Side-chain swaps in a minibinder for Mini-ribonuclease 3

The target, Mini-ribonuclease 3 from Bacillota: MEENKLEFEKEMLVSASKKSSKNTTMYSPAQLAYAGDAVYEMLVRSYIIKNNDINVNKMHRLTVKFVKAKAQAYIVSKLDNELTDEEKTIVKRGRNAKVTSSPKNAELMDYRYATGFEALVGYLYLNDELDRLMELFEKIIEIIEKDEEHENN

The starting binder, 89 residues long: SPEEKFLKKAEQFLERIKKNFKGVKISSPEEQFDLYNSPLDEDDDDPEKIGKNTIATAYVFALIVAAKNGYSEETIEKLGEIALRIANQ

This is the structural model for those sequences.
């Protein structure tokens, strides 16, 4: 199924070298989450654009199902049993990073978990684990699209 | 060169994203960072706002790739010029 592989986006991410000179353990959790936010959101948007002939508003609504804080928190919880110990550590560090945004308690909990998820995505990309990142992304698509059919509303 | 190959791939990627968002205008690379840092809400429905945010996100994504690979400031500046030109097509 060539259309769902995001080959162009994957080739973009794999640029010059498998291994950068930078040790990814030197990035702060906030730096990992910042990179992961952009990487994940663009993977999602590209997936939505490629697989749908839809207007801009519907594209945004579909994107939100993957990228909103509650969705990211749900995703990372569903992936927990598939994460390595190292990956779990990265998620925990991201979850515990300082948050300076809006102060809603329930939204704050989702936001912290979402930050943990984004740190994981950033870690995998910056640590040259692109195959692992794409493996998890395929699982994320299954999680979101499968549960949407059963748990609308 | 790896940087020239990167810029060609980045241009193609940005064009694929841009073609979905006609009529969007972005004044500067600095505006793209501002747009990226002002995320959409769940209930945003303004096509121009959505398009601007998506185009800005694609630019930041390409910058992260360039930063990861340690590409020169010249390459990063060229990427910004390409991204701005494509954003305004």
């Amino acid at each position: 199924m060539e259309e769902n592989k995001l080959e162009f986006e994957k080739e973009m991410l794999v640029s010059a070298s498998k291994k950068s000179s930078k040790n990814t353990t030197m990035y702060s959790p906030a730096q990992l989450a910042y990179a992961g936010d952009a990487v994940y959101e663009m993977l999602v948007r590209s997936y939505i654009i490629k697989n749908n002939d839809i207007n801009v508003n519907k594209m945004h609504r579909l994107t939100v199902k993957f990228v909103k804080a509650k969705a990211q928190a749900y995703i990372v919880s569903k992936l927990d049993n598939e994460l390595t110990d190292e990956e779990k550590t990265i998620v925990k560090r991201g979850r515990n990073a300082k948050v300076t945004s809006s102060p809603k308690n329930a939204e704050l909990m989702d936001y912290r978990y979402a930050t943990g998820f984004e740190a994981l995505v950033g870690y995998l990309y910056l640590n040259d684990e692109l195959d692992r990142l794409m493996e998890l992304f395929e699982k994320i698509i299954e999680i979101i699209e499968k549960d949407e059919e059963h748990e609308n509303n | 060169s790896p940087e020239e190959k990167f810029l060609k791939k980045a241009e193609q990627f940005l064009e694929r994203i841009k073609k979905n968002f006609k009529g969007v205008k972005i004044s500067s690379p600095e505006e793209q960072f501002d747009l990226y840092n002002s995320p959409l809400d769940e209930d945003d429905d303004d096509p121009e706002k959505i398009g601007k945010n998506t185009i800005a996100t694609a630019y930041v994504f390409a910058l992260i790739v360039a930063a990861k690979n340690g590409y020169s400031e010249e390459t990063i500046e060229k990427l910004g010029e390409i991204a701005l030109r494509i954003a305004n097509q």

The site is mostly helical. Binder helices 1 and 3 cover a nonpolar patch formed by target F8, M12, L13, V39 and M42. Helix 2 meets target Y34, D37 and A38, and the loop after it runs past target H60, V64 and K68.

All structures and binding outcomes here are computed, and none has been measured. Each mutant is made from, and compared with, the best design so far, called the incumbent.

What does A to L at position 10, in helix 1, do?

Prediction: The swap is neutral, and the starting design remains the incumbent. Alanine only grazes target M12, and the larger leucine does no more. Elsewhere, binder I17 and V60 gain contacts while F21 loses its touch on target M59.

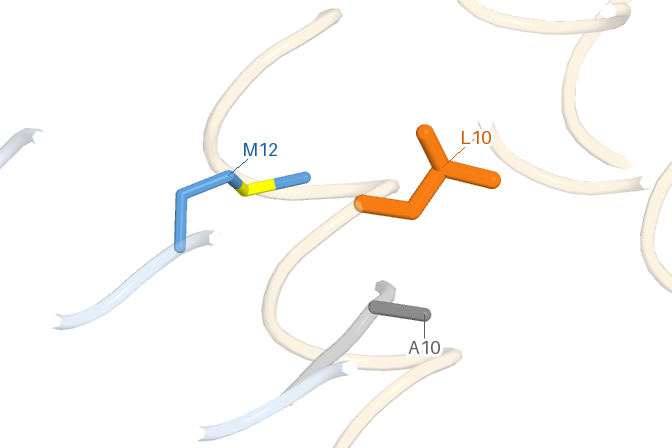
A to L at position 10, with the old side chain gray, the new one orange and target M12 blue. Throughout, dashed lines are the polar contacts of just the one model drawn; a bond that most other predictions lack is treated as absent in the text.

How does a mutant fare with R to Y at position 16 in helix 1, plus T to A at 54 and F to Y at 61 in helix 3?

Prediction: Computed binding goes down. Position 16 trades target F8 for I49, and alanine cannot keep threonine's hydrogen bond to target R45. Binder Y61 hydrogen-bonds to the backbone of target L13 but gives up M12. Any of these changes could be responsible.

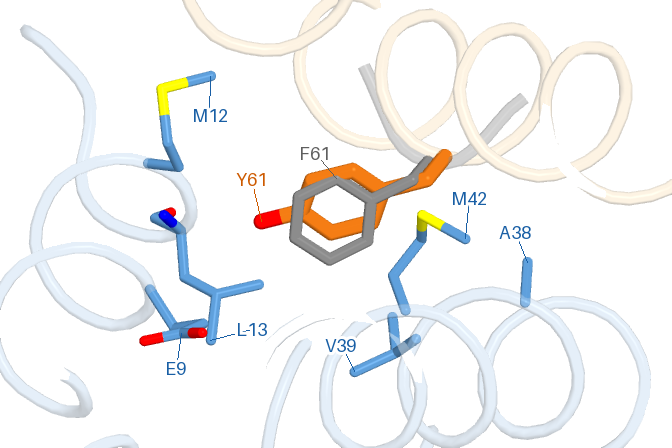
F to Y at position 61, among target M12, L13, V39 and M42.

What about A to E at position 10?

Prediction: This is a far poorer predicted binder, with no reliable placement on the target. Since alanine and leucine are both tolerated beside target M12, the likely problem is a charge at the edge of a nonpolar patch.

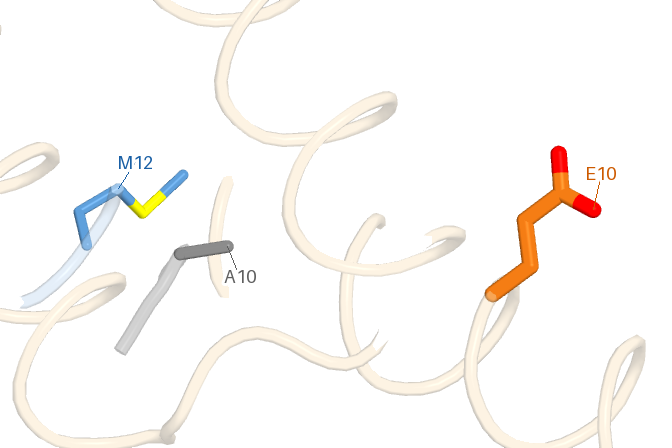
A to E at position 10 near target M12, overlaid on the incumbent's pose.

What follows from D to A at loop position 46, with F to H at 61 and K to Y at 68 in helix 3?

Prediction: The calculation strongly disfavors the mutant and finds no trustworthy complex. In the incumbent, D46 only skims target N57, but F61 sits in the nonpolar patch and K68 forms a salt bridge with target D128. A more polar ring and a lost charge pair are plausible causes, though neither is tested alone.

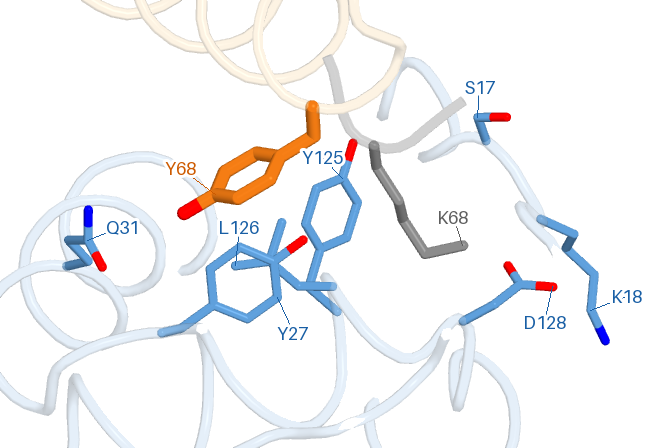
K to Y at position 68, with target Y125, L126 and D128.

And L to F at position 40 and E to Y at 42, both in the loop, with F to M at 61?

Prediction: Computed binding falls steeply, leaving the binder's placement uncertain. The original loop residues rest on target H60, V64 and K68. Rings may fit poorly there, or flexible methionine may be a poor substitute for binder F61.

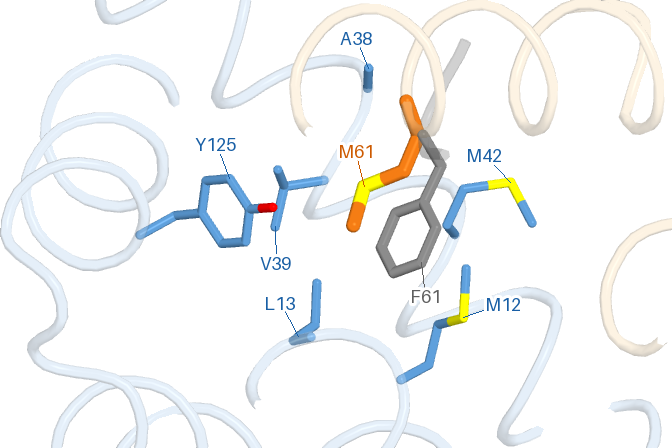
F to M at position 61, among target M12, L13, V39 and M42.

Does D to T at loop position 44 make a difference?

Prediction: The swap is expected to be harmful. Aspartate hardly reaches target H60, whereas threonine lies against it. Contact increases, so the contacts do not explain the decline.

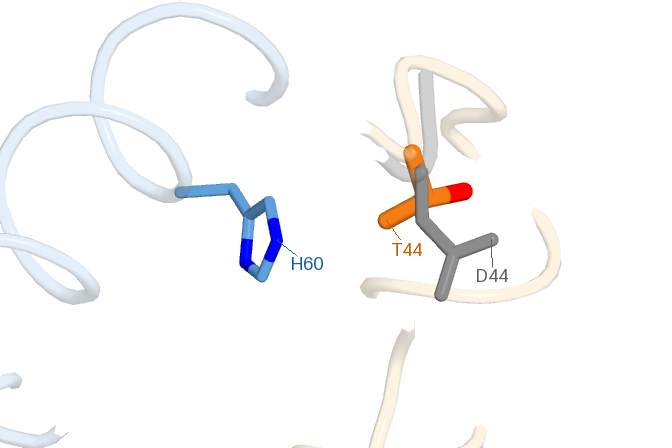
D to T at position 44, beside target H60.

What happens with T to Y at position 54, V to L at 65 and N to I at 69, all in helix 3?

Prediction: The set is strongly deleterious in the model. Binder Y54 touches target R45 and I49, but its hydrogen bond goes to T63 instead of R45. Position 65 moves from target L13 to M12, and position 69 exchanges hydrogen bonds with target S15 and A16 for contact with K19. Binder Y36 also loses its hydrogen bonds to target D37 and A38, suggesting that the swaps together disturb the fit beyond their own helix.

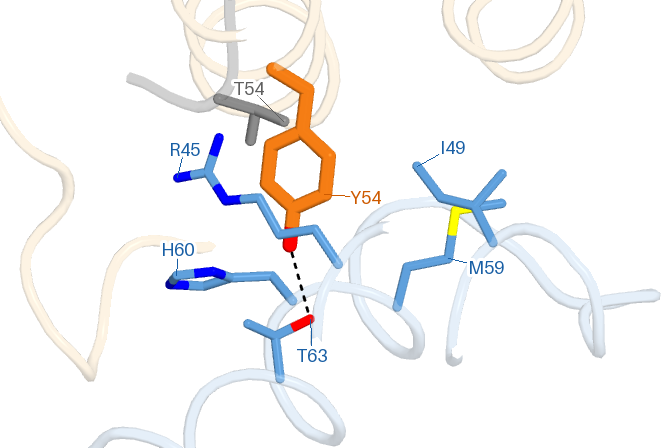
T to Y at position 54, with target R45, I49 and T63.

How is I to E at position 64, in helix 3, received?

Prediction: Computed binding drops sharply. Isoleucine nestles against target A35 and Y125, while glutamate only brushes A38 and Y125. Binder Y36 loses its hydrogen bonds and its contact with target Y34. A carboxylate probably suits this largely nonpolar spot badly.

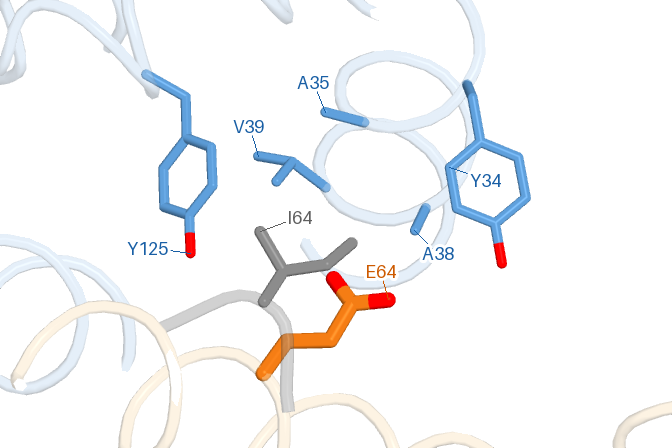
I to E at position 64, with target A35, A38 and Y125.

What does E to F at loop position 42 bring?

Prediction: The mutant is a much poorer predicted binder. Both side chains lie against target V64 and K68, but only glutamate can complement the lysine's positive charge, which may account for the difference. Binder Y36 also loses its hydrogen bond to the backbone of target A38.

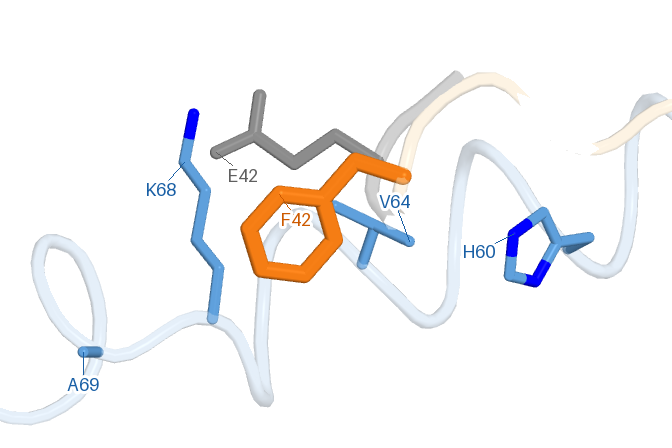
E to F at position 42, with target V64 and K68.

What of Y to N at position 36 in helix 2, with A to G at 58 and F to K at 61 in helix 3?

Prediction: The combination is computed to be very harmful, and no dependable complex emerges. It removes the ring that meets target Y34 and A38, puts flexible glycine in a helix near target M42, and brings a charge to the nonpolar patch. Each could contribute.

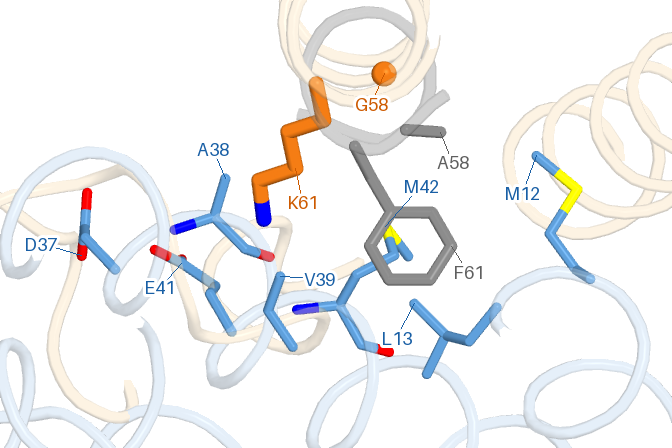
F to K at position 61 and A to G at 58, overlaid on the incumbent's pose near target M12, L13, V39 and M42.

How does I to F at position 64 compare?

Prediction: It is heavily disfavored by the calculation. The ring keeps target A35 and reaches Y34 and A38, but leaves Y125. Nonpolar character alone seems insufficient here, and size or branching probably matters too.

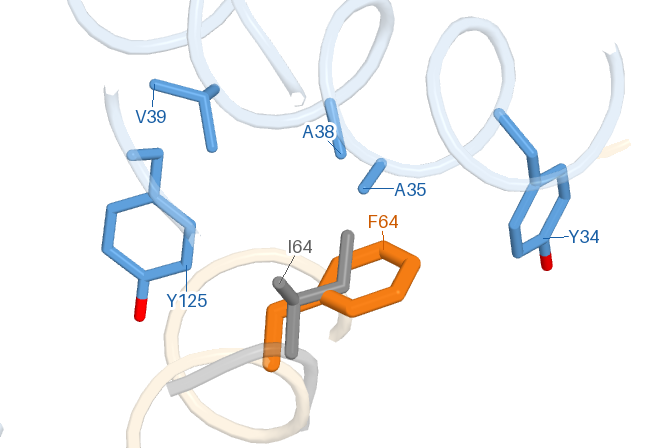
I to F at position 64, with target Y34, A35, A38 and Y125.

What comes of N to H at position 20 in helix 1, I to V at 64 and Y to F at loop position 71?

Prediction: Computed binding goes up, and this mutant becomes the incumbent. Histidine keeps asparagine's contact with target I49, and valine holds target A35 and Y125 with a smaller branched side chain. Binder F71 settles against target A16, where tyrosine only skimmed S15 and A16. No single swap can be credited.

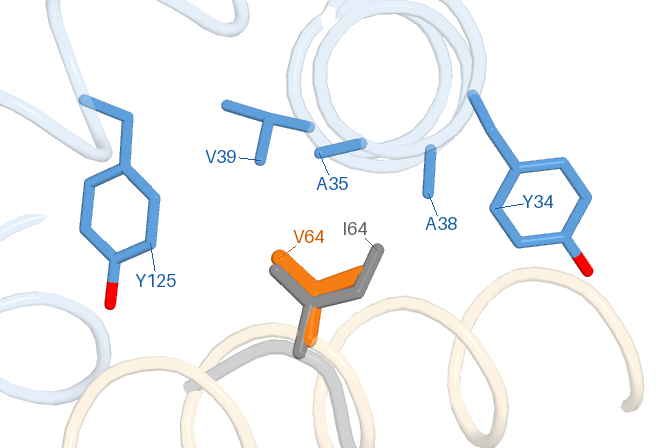
I to V at position 64, with target A35 and Y125.

What is the effect of N to H at position 53, in helix 3?

Prediction: The calculation favors the swap, and it is carried into a new incumbent. Asparagine hydrogen-bonds to target R45, whereas histidine bonds to E41, whose carboxylate may be a better partner. Farther along the helix, binder N69 regains a hydrogen bond to target S15 and loses contact with A16.

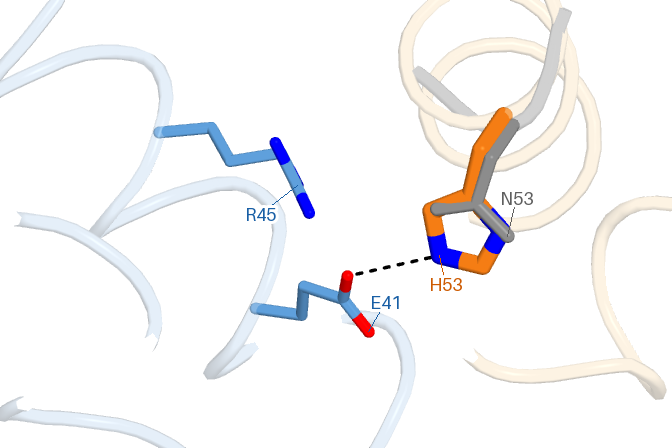
N to H at position 53, with target E41 and R45.

And D to T at loop position 45?

Prediction: The swap is expected to be harmless but no improvement, so the incumbent stays. Both residues hydrogen-bond to target N57 through their own backbone, which probably explains why the exchange matters little.

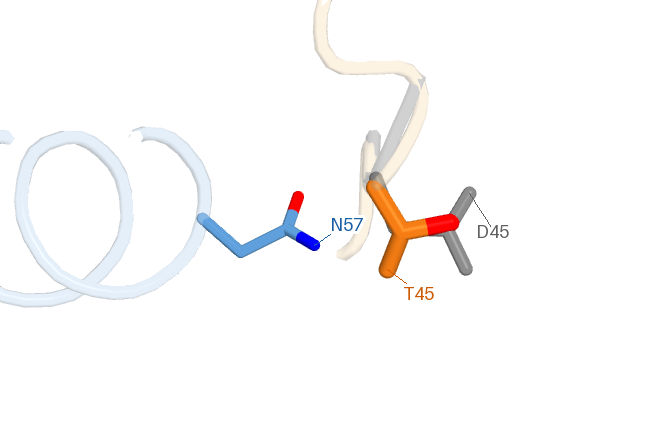
D to T at position 45, beside target N57.

What does I to V at position 17, in helix 1, do?

Prediction: Computed binding goes down. Isoleucine reaches target M42, but the shorter valine finds no lasting partner. Binder A10 and F13 also lose target M12, and F13 loses E9. New contacts from binder Y36 and T57 apparently do not make up for the looser helix 1.

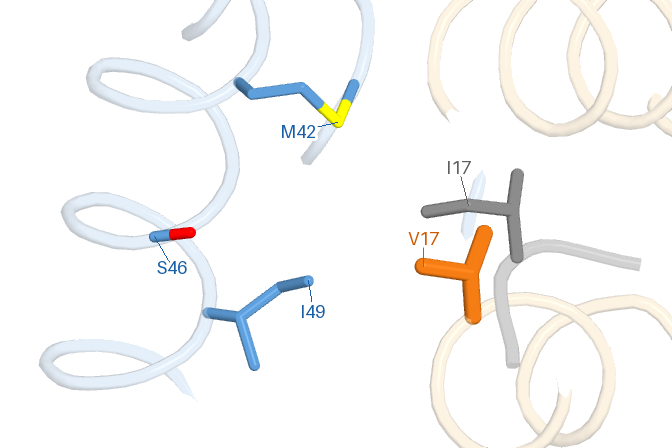
I to V at position 17, with target M42, S46 and I49.

The best design overall, a far better predicted binder than the start, carries H20, H53, V64 and F71: SPEEKFLKKAEQFLERIKKHFKGVKISSPEEQFDLYNSPLDEDDDDPEKIGKHTIATAYVFALVVAAKNGFSEETIEKLGEIALRIANQ

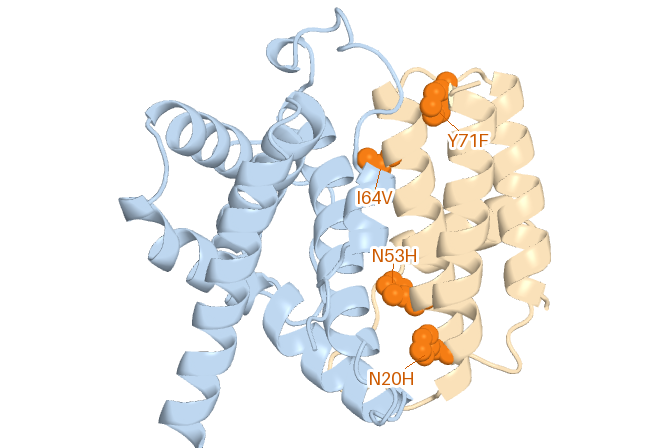
The final complex, with the target pale blue, the binder pale orange and the side chains changed from the start as orange spheres.

For this target, the predictions favor a binder that covers the nonpolar patch with F13, a full-length isoleucine at 17, and F61. Every mutant lacking F61 fares worse, although each carries other swaps. Position 64 suits valine or isoleucine against target A35 and Y125, and position 10 accepts alanine or leucine.

Around that core, the favored design has matched polar partners: binder Y36 with target D37 and the A38 backbone, binder E42 with target K68, binder H53 with target E41, binder T54 with target R45, and binder K68 with target D128. Of these, only positions 42 and 53 are tested singly, and binder H20, V64 and F71 are favored only as a set. The predictions argue against glutamate at 10 or 64, phenylalanine at 42 or 64, threonine at 44 and valine at 17.